A binder at this site on a bacterial WD40-like beta propeller repeat faces a mixed surface. Aliphatic and aromatic side chains, which shed water readily, lie close to acidic and basic ones, which need polar partners if they are buried. The binder here is a nanobody, and its three binding loops, CDR1 to CDR3, must suit both kinds of chemistry. All structures and outcomes are computer predictions, not measurements.

Target sequence: MSAAVNQGKYIAHPFVAPDESYLMWDAEKDGESTPDIYISFRQQDGSWGEAINMGDTINTPLYEQRPKVTPDGKYLFFWKGDVKTRDDGSRYVVGSPYWVDAKIIETLRPKE

Starting nanobody: QVKLQESGGGLVQPGESLTLSCAVSVRGLEIYRMGWYRQAPGKQREMVASINILGRENYLDSVKGRFTVSRDNTKNTVKLQMNSLKPEDTAIYYCNAEVFSISGIESYWGQGTQVTVSS

In silico complex, binder last:
Amino acid sequence: MSAAVNQGKYIAHPFVAPDESYLMWDAEKDGESTPDIYISFRQQDGSWGEAINMGDTINTPLYEQRPKVTPDGKYLFFWKGDVKTRDDGSRYVVGSPYWVDAKIIETLRPKE
Amino acid sequence: QVKLQESGGGLVQPGESLTLSCAVSVRGLEIYRMGWYRQAPGKQREMVASINILGRENYLDSVKGRFTVSRDNTKNTVKLQMNSLKPEDTAIYYCNAEVFSISGIESYWGQGTQVTVSS
């Protein structure tokens, strides 16, 4: 059993842009992958666009969770966790904070 | 599964108040926005009030100053305080929740509760 599935409580850890122009969250598609970070942009009619996987710069086979952008808008922080296995076969997650330039968000914004 | 249960509707006289309440049952999912829509016979459904996860509120112009929306994130409950009710507020009121899911934002609706303001 994966730690993300067993915990349930953190299926999505939303971050809402202060101007509400985008949302980020973590999710585990099809229930058998590790959590990845997704983004959705507000469309012209005020609705939210399709979820976009934030790509390989951020998302890897490890756990990627809890996206946040710093108040100055410069950095996108997230938690990245590696699954470890104990001698008895049980699993646990070891993680730490990571960050990238928040400009990656604008590279994902759908054109008009 | 996400379930929404409204309560608090009824029949009142003009100028009276009602409080609508909606309990939103989510299984560990975060709720982006909760709110209230209404639909009168022969009219299109319209947004009345909403409050999102940041605490930002939005109101239909005709209810500003009379209606107040609030949410309790511990209980996942949204309430609509309706003061100074008018006959034109008569409608079925629907609770709505926009929930973070694997696929993004998904919208869920309650069955509705009738509010009738006598003329």
């Amino acid at each position: 059993m994966s730690a993300a599935v067993n915990q349930g409580k953190y299926i999505a850890h939303p971050f809402v842009a202060p101007d509400e122009s985008y949302l980020m969250w973590d999710a585990e598609k099809d229930g058998e992958s590790t959590p990845d970070i997704y983004i959705s942009f507000r469309q012209q009619d005020g609705s939210w666009g399709e979820a976009i996987n934030m790509g390989d710069t951020i998302n890897t086979p490890l756990y990627e969770q809890r996206p946040k952008v710093t108040p100055d808008g410069k950095y996108l922080f997230f938690w990245k966790g590696d699954v470890k296995t104990r001698d008895d076969g049980s699993r646990y997650v070891v993680g730490s904070p990571y960050w990238v330039d928040a400009k990656i968000i604008e590279t994902l914004r759908p054109k008009e | 599964q996400v379930k929404l249960q409204e309560s608090g509707g009824g029949l009142v006289q003009p100028g009276e108040s009602l409080t609508l309440s909606c309990a939103v049952s989510v299984r560990g999912l975060e709720i982006y926005r909760m709110g209230w829509y209404r639909q009168a016979p022969g009219k299109q459904r319209e947004m009345v009030a909403s409050i999102n996860i940041l605490g930002r509120e939005n109101y239909l112009d005709s209810v500003k100053g009379r209606f107040t929306v609030s949410r309790d994130n511990t209980k996942n409950t949204v309430k609509l305080q309706m003061n100074s009710l008018k006959p034109e507020d008569t409608a079925i009121y629907y609770c709505n929740a926009e929930v973070f899911s694997i696929s993004g934002i998904e919208s869920y609706w309650g069955q509705g509760t009738q509010v009738t303001v006598s003329s």

Residues are numbered sequentially along each chain, not by an antibody scheme. At the start, the nanobody's Tyr32 rests against the target's Val16, Leu23 and Trp48 and hydrogen-bonds to Glu20 and Arg42. From CDR3, Phe100 lies against the target's Pro14, Leu23 and Trp25. Mutations are always in the nanobody, and the residues they touch belong to the target.

The first trial changes arginine 56 to histidine, isoleucine 102 to tyrosine and glycine 104 to leucine. Arg56, in CDR2, forms a salt bridge with Glu20 and a hydrogen bond to the Pro18 backbone. In CDR3, Ile102 meets Lys29, while Gly104 grazes Trp25 and Ala51. The variant underperforms the starting design in silico and cannot be placed reliably on the target. Histidine lacks arginine's reach and dependable charge, but the two bulkier CDR3 residues could equally be responsible.

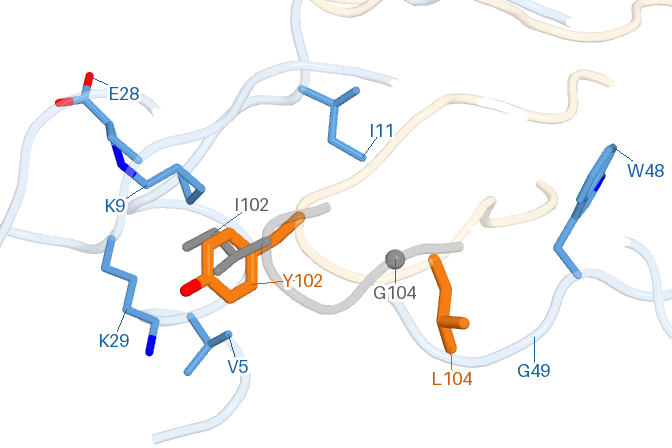
Isoleucine 102 to tyrosine and glycine 104 to leucine near Lys29 and Trp48, with old side chains gray, new ones orange and target residues blue. Here and below, any dashes link polar atoms that lie close in one sampled model; the description keeps to bonds found in a majority of the models.

The second trial changes leucine 29 to serine in CDR1, where the leucine only brushes Ile11. This variant outperforms the starting design in silico and becomes the best design so far. Ser29 makes no lasting contact, so no new interaction explains the gain. A small polar residue may simply suit a position where a hydrophobic one finds little to cover.

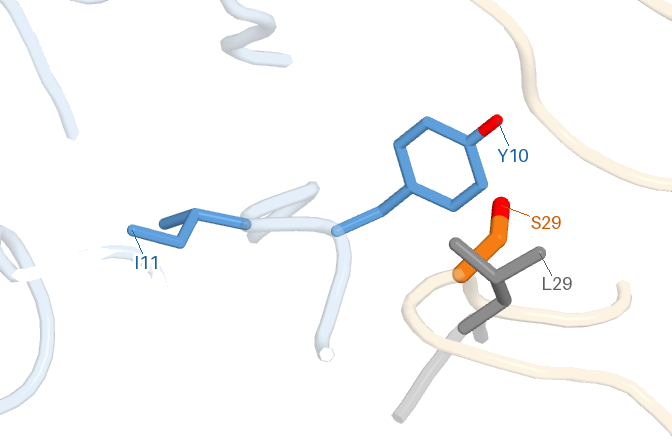
Leucine 29 to serine, with the target's Tyr10 and Ile11.

The third trial combines glycine 28 to isoleucine, serine 29 to lysine and isoleucine 53 to aspartate. Gly28, in CDR1, skims Lys9, Tyr10 and Ile11, Ser29 has no regular partner, and Ile53, in CDR2, lightly touches Pro14 and Val16. In silico the combination underperforms the best design so far by a wide margin, and no dependable pose emerges. Crowding at position 28 and a carboxylate beside nonpolar residues are both plausible, unseparated causes.

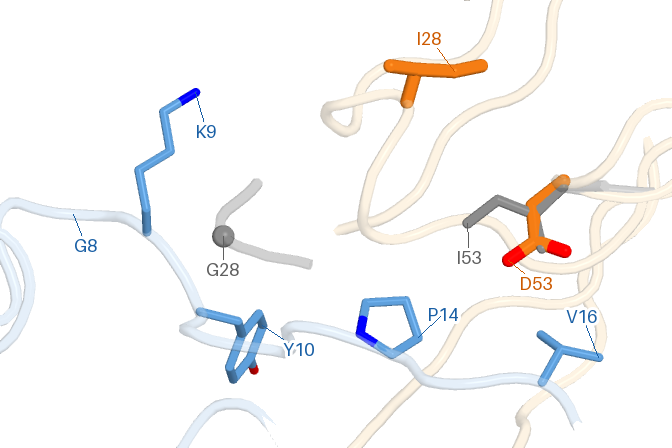
Glycine 28 to isoleucine and isoleucine 53 to aspartate, overlaid on the earlier pose near Tyr10, Pro14 and Val16.

In the fourth trial, glutamate 30 to valine alters a CDR1 residue that lies against Pro14. The mutant outperforms the best design so far in silico and takes its place. Val30 keeps the same partner. A compact hydrocarbon probably covers the proline ring without the cost of drawing a charge out of water.

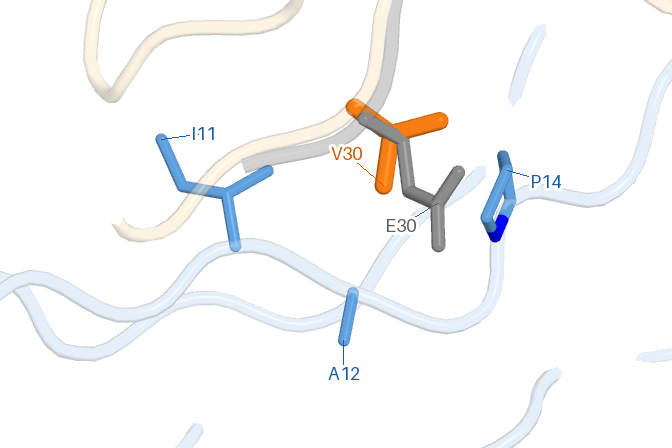
Glutamate 30 to valine beside Ile11, Ala12 and Pro14.

The fifth trial pairs glycine 28 to asparagine with serine 101 to glutamine. Gly28 now shares a backbone hydrogen bond with Ile11, and Ser101, in CDR3, barely reaches Ile11 and Trp25. The pair performs about level with the best design so far in silico and is not kept. Asn28 preserves the backbone bond and leans on Tyr10, Gln101 stays as peripheral as the serine, and Ile105 picks up Trp25. The added contacts bring no evident net benefit.

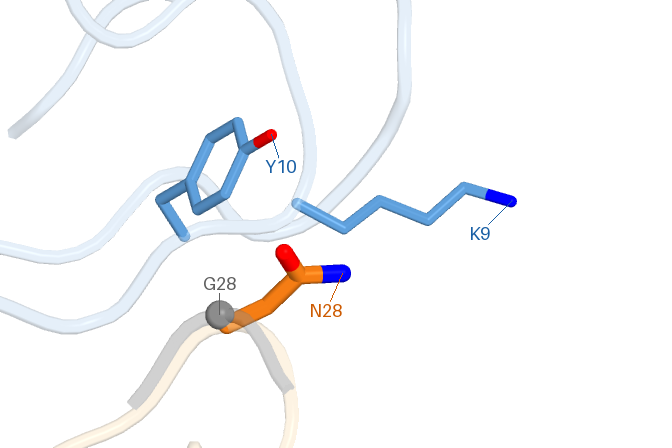
Glycine 28 to asparagine beside Lys9 and Tyr10.

The sixth trial changes glycine 104 to serine, at a point where CDR3 passes lightly over Trp25, Gly49 and Ala51. The mutant heavily underperforms in silico. Ser104 only grazes Trp48, Gly49 and Ala51, while Ile105 gains Trp25 and Ser29 loses a contact it had acquired with Ile11. These shifts hardly explain so large a loss. The loop may need glycine's backbone freedom or its lack of bulk, which would also fit the earlier variant carrying leucine here.

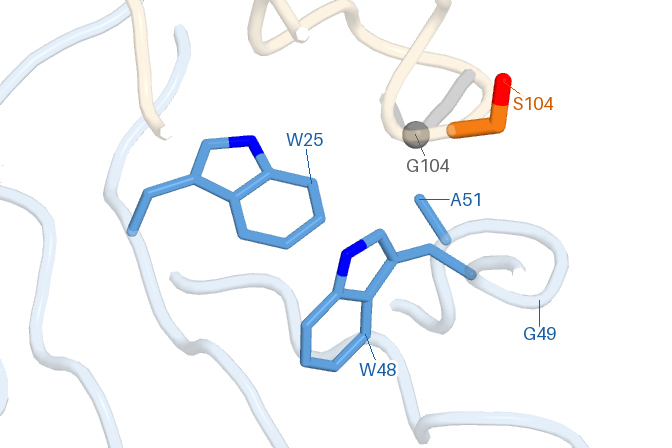
Glycine 104 to serine among Trp25, Trp48, Gly49 and Ala51.

The seventh trial makes three mutations: glycine 28 to serine, tyrosine 32 to valine and arginine 56 to tyrosine. Gly28 holds its backbone bond to Ile11, Tyr32 of CDR1 covers Val16, Leu23 and Trp48 while bonding to Glu20, and Arg56 engages Glu20 and Pro18. Together they underperform severely in silico, leaving no trustworthy model of the complex. Losing an aromatic ring and a salt bridge at once is a likely cause, though no single mutation can be blamed.

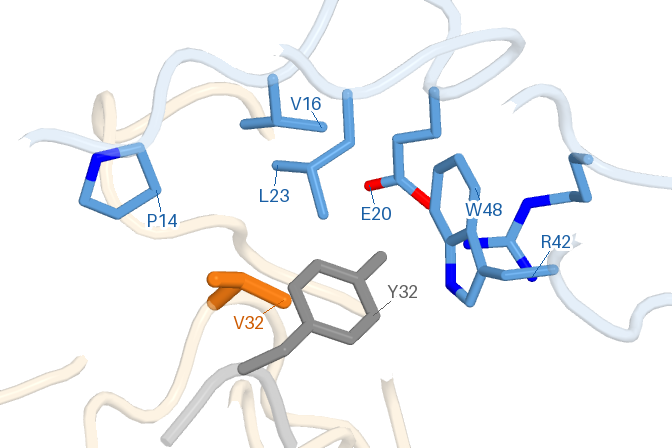
Tyrosine 32 to valine, with Val16, Glu20, Leu23 and Trp48.

The eighth trial, valine 30 to isoleucine, adds one carbon to the side chain resting on Pro14. In silico, isoleucine underperforms valine, so Val30 stays. Ile30 touches Ala12 as well as Pro14, yet the wider contact does not help. The space may fit valine closely enough that a longer branch nudges the loop.

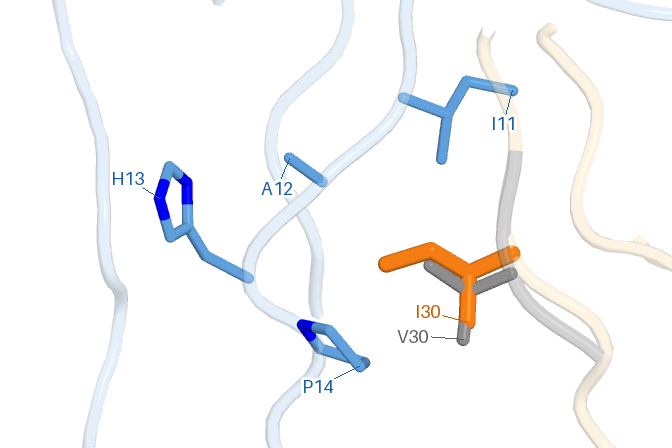
Valine 30 to isoleucine near Ile11, Ala12, His13 and Pro14.

The ninth trial joins tyrosine 32 to asparagine with serine 101 to threonine. The tyrosine spans Val16, Leu23 and Trp48 and bonds to Glu20, whereas the serine just touches Ile11 and Trp25. The result greatly underperforms the best design so far in silico. Asn32 retains only Leu23, and Thr101 remains marginal. Elsewhere, Glu98 gains a hydrogen bond to Trp48 and Ile105 reaches Trp25, but Gly28 and Ser29 let go of Ile11 and Arg56 lies less closely against Glu20. The missing ring is the likelier cause, although threonine may contribute.

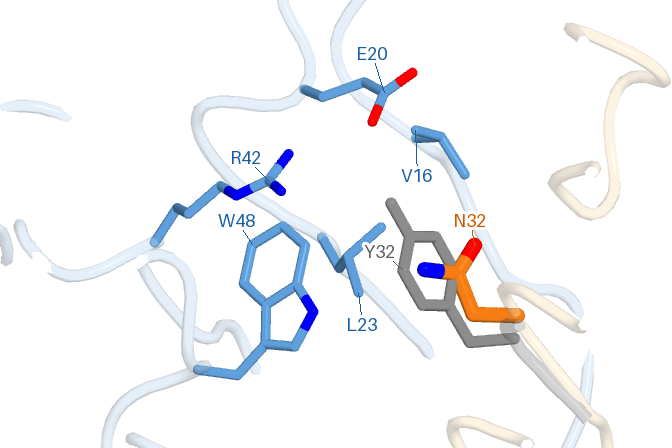
Tyrosine 32 to asparagine amid Val16, Glu20, Leu23, Arg42 and Trp48.

The tenth trial changes tyrosine 32 to proline alone, replacing the same partner of Val16, Leu23, Trp48 and Glu20. This mutant also underperforms sharply in silico, and its placement is uncertain. Proline may distort the backbone, but like valine and asparagine it is also too short to span the patch that tyrosine covers.

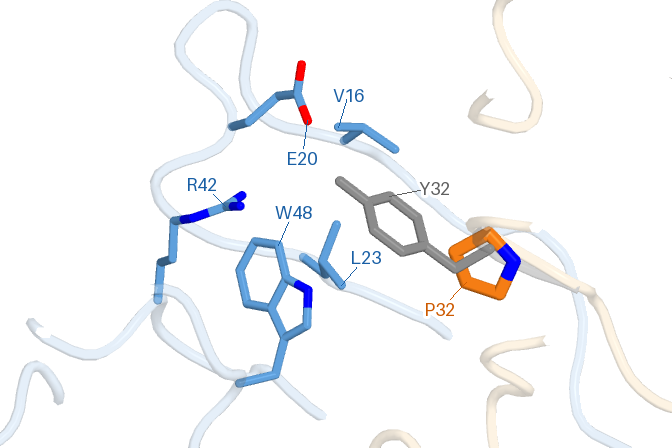
Tyrosine 32 to proline, superimposed on the earlier pose with Val16, Leu23 and Trp48.

The eleventh trial brings together leucine 54 to valine, serine 101 to glutamine and isoleucine 102 to leucine. Leu54, in CDR2, sits on Val16, Ser101 grazes Ile11 and Trp25, and Ile102 lies against Ile11 and Lys29. The trio outperforms the best design so far in silico, and all three mutations are carried forward. Val54 still meets Val16, Gln101 hydrogen-bonds to Lys9, and Leu102 adds Lys9 to its predecessor's partners. A lysine offers both a hydrocarbon stem and a polar tip, and the new CDR3 pair may exploit both. Glutamine made no such bond in the fifth trial, so its role probably depends on its neighbors, and the credit cannot be divided.

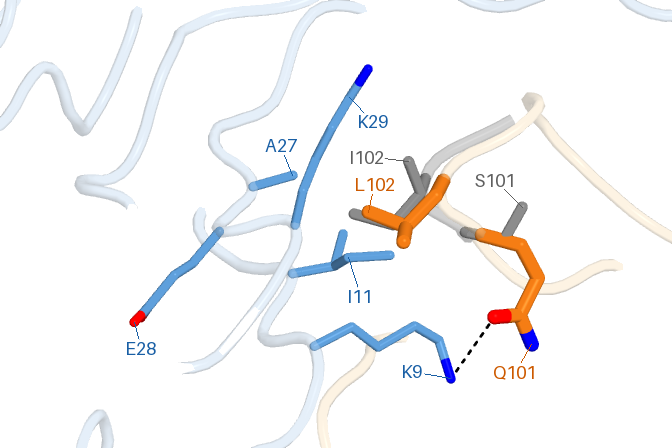
Isoleucine 102 to leucine and serine 101 to glutamine, with Lys9, Ile11 and Lys29.

The twelfth trial changes phenylalanine 100 to isoleucine and isoleucine 105 to valine, both in CDR3. Phe100 contacts Ile11, Pro14, Leu23 and Trp25, and Ile105 contacts Leu23, Trp25 and Trp48. In silico the smaller pair outperforms the larger and becomes part of the best design so far. Ile100 gives up Pro14, Val105 keeps only Trp48, and Ser29 leaves Ile11. The contacts do not account for the gain, though less bulk may let the loop settle more comfortably.

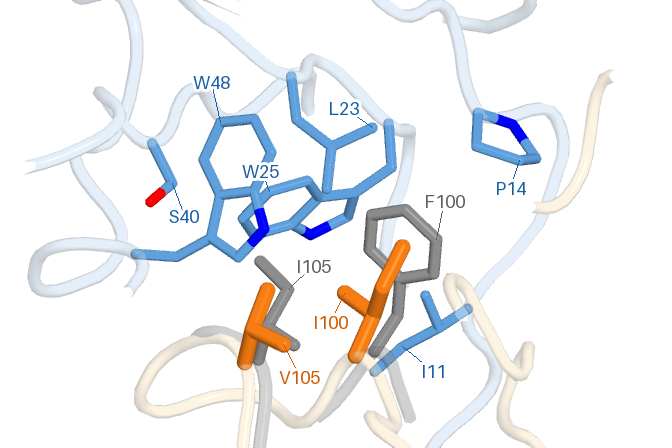
Phenylalanine 100 to isoleucine and isoleucine 105 to valine over Ile11, Leu23, Trp25 and Trp48.

The thirteenth trial returns to tyrosine 32 to asparagine, now by itself. In this design Tyr32 covers Val16, Leu23 and Trp48 without bonding to Glu20. The mutant underperforms in silico. Asn32 again holds only Leu23, and new contacts from Ser29 to Ile11, Glu98 to Trp48 and Val105 to Trp25 do not compensate. With no Glu20 bond to lose, the result suggests that the ring's nonpolar coverage matters in its own right.

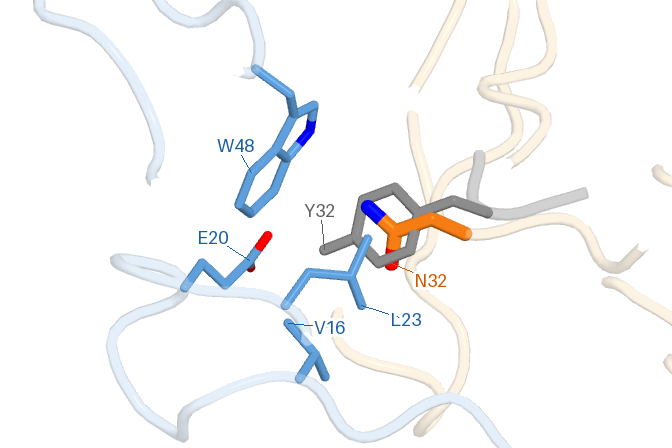
Tyrosine 32 to asparagine, with Val16, Glu20, Leu23 and Trp48.

The fourteenth trial changes glycine 28 to phenylalanine, valine 54 to leucine and leucine 102 to isoleucine. Gly28 bonds to the Ile11 backbone, Val54 touches Val16, and Leu102 meets Lys9, Ile11 and Lys29. The variant underperforms by a large margin in silico. Phe28 keeps the backbone bond and adds Tyr10, while the two restored starting residues keep the same partners. Tyr32 regains its bond to Glu20, but Gln101 loses its bond to Lys9. Either the bulky ring or the reversions could have disturbed that edge of the site.

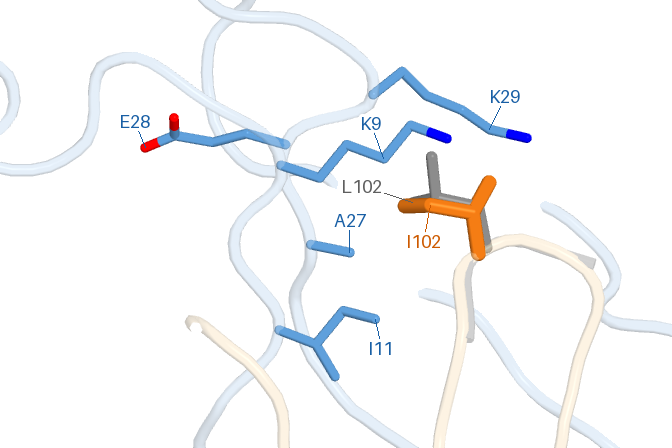
Leucine 102 to isoleucine beside Lys9, Ile11 and Lys29.

The fifteenth trial changes only glycine 28 to histidine, again at the backbone bond to Ile11. Histidine underperforms glycine in silico. His28 retains that bond and rests on Tyr10, and Tyr32 bonds to Glu20, but both Gln101 and Leu102 lose Lys9. A ring here may reach Tyr10 at the expense of the neighboring lysine's contacts, a cost that the smaller asparagine did not show in a design lacking them.

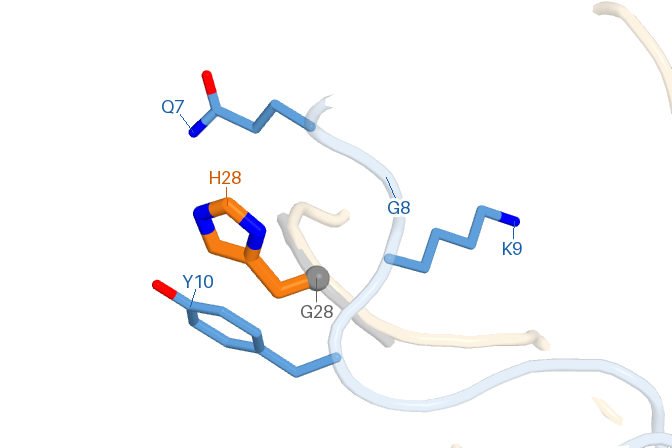
Glycine 28 to histidine near Gln7, Gly8, Lys9 and Tyr10.

The sixteenth trial changes glutamine 101 to arginine and serine 103 to threonine in CDR3. Gln101 hydrogen-bonds to Lys9, and Ser103 pairs backbone to backbone with Ala51. In silico, this variant underperforms the best design so far by a long way. Thr103 preserves the backbone bond and Tyr32 bonds to Glu20, but Arg101 only brushes Ile11 and Trp25. Arginine cannot accept a hydrogen bond from lysine and would tend to repel it, though a cost from threonine's branch cannot be excluded.

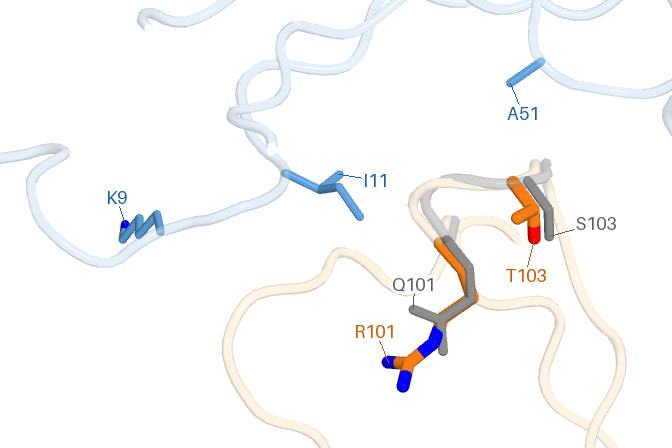
Glutamine 101 to arginine and serine 103 to threonine, with Lys9, Ile11 and Ala51.

The best design overall comes from the twelfth trial and carries Ser29, Val30, Val54, Ile100, Gln101, Leu102 and Val105. It far outperforms the starting nanobody in silico, and its interface is predicted with confidence.

Final nanobody: QVKLQESGGGLVQPGESLTLSCAVSVRGSVIYRMGWYRQAPGKQREMVASINIVGRENYLDSVKGRFTVSRDNTKNTVKLQMNSLKPEDTAIYYCNAEVIQLSGVESYWGQGTQVTVSS

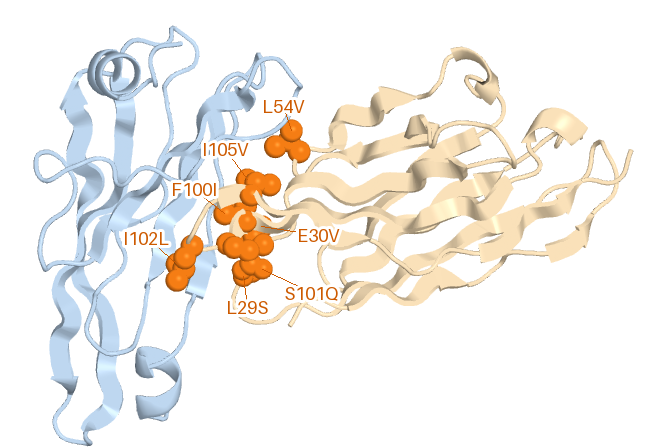
The final complex, with the target pale blue, the nanobody pale orange and side chains that differ from the start as orange spheres.

For this target, the predictions favor an aromatic residue surrounded by modest aliphatic ones. The nanobody's Tyr32 covers the target's Val16, Leu23 and Trp48. Around it, Val30 meets Ile11, Ala12 and Pro14, Ile53 meets Pro14, Val54 meets Val16, Ile100 covers Ile11, Leu23 and Trp25, Leu102 reaches Lys9, Ile11 and Lys29, and Val105 rests on Trp48.

The favored design also gives target charges suitable partners: Asn52 and Arg56 for Glu20, and the neutral amide of Gln101 for Lys9, although none of these is tested alone. Backbone hydrogen bonds join the nanobody's Gly28 and Ser103 to the target's Ile11 and Ala51. One possible strain remains untested, the closeness of the nanobody's Arg33 to the target's Arg42.

The predictions argue against shrinking Tyr32, replacing Gly104, putting a ring at position 28 or an acid at position 30, and probably against a positive charge at position 101. They prefer serine to leucine at the lightly engaged position 29. Throughout, they favor side chains that fit the available space over those that merely touch more of the target.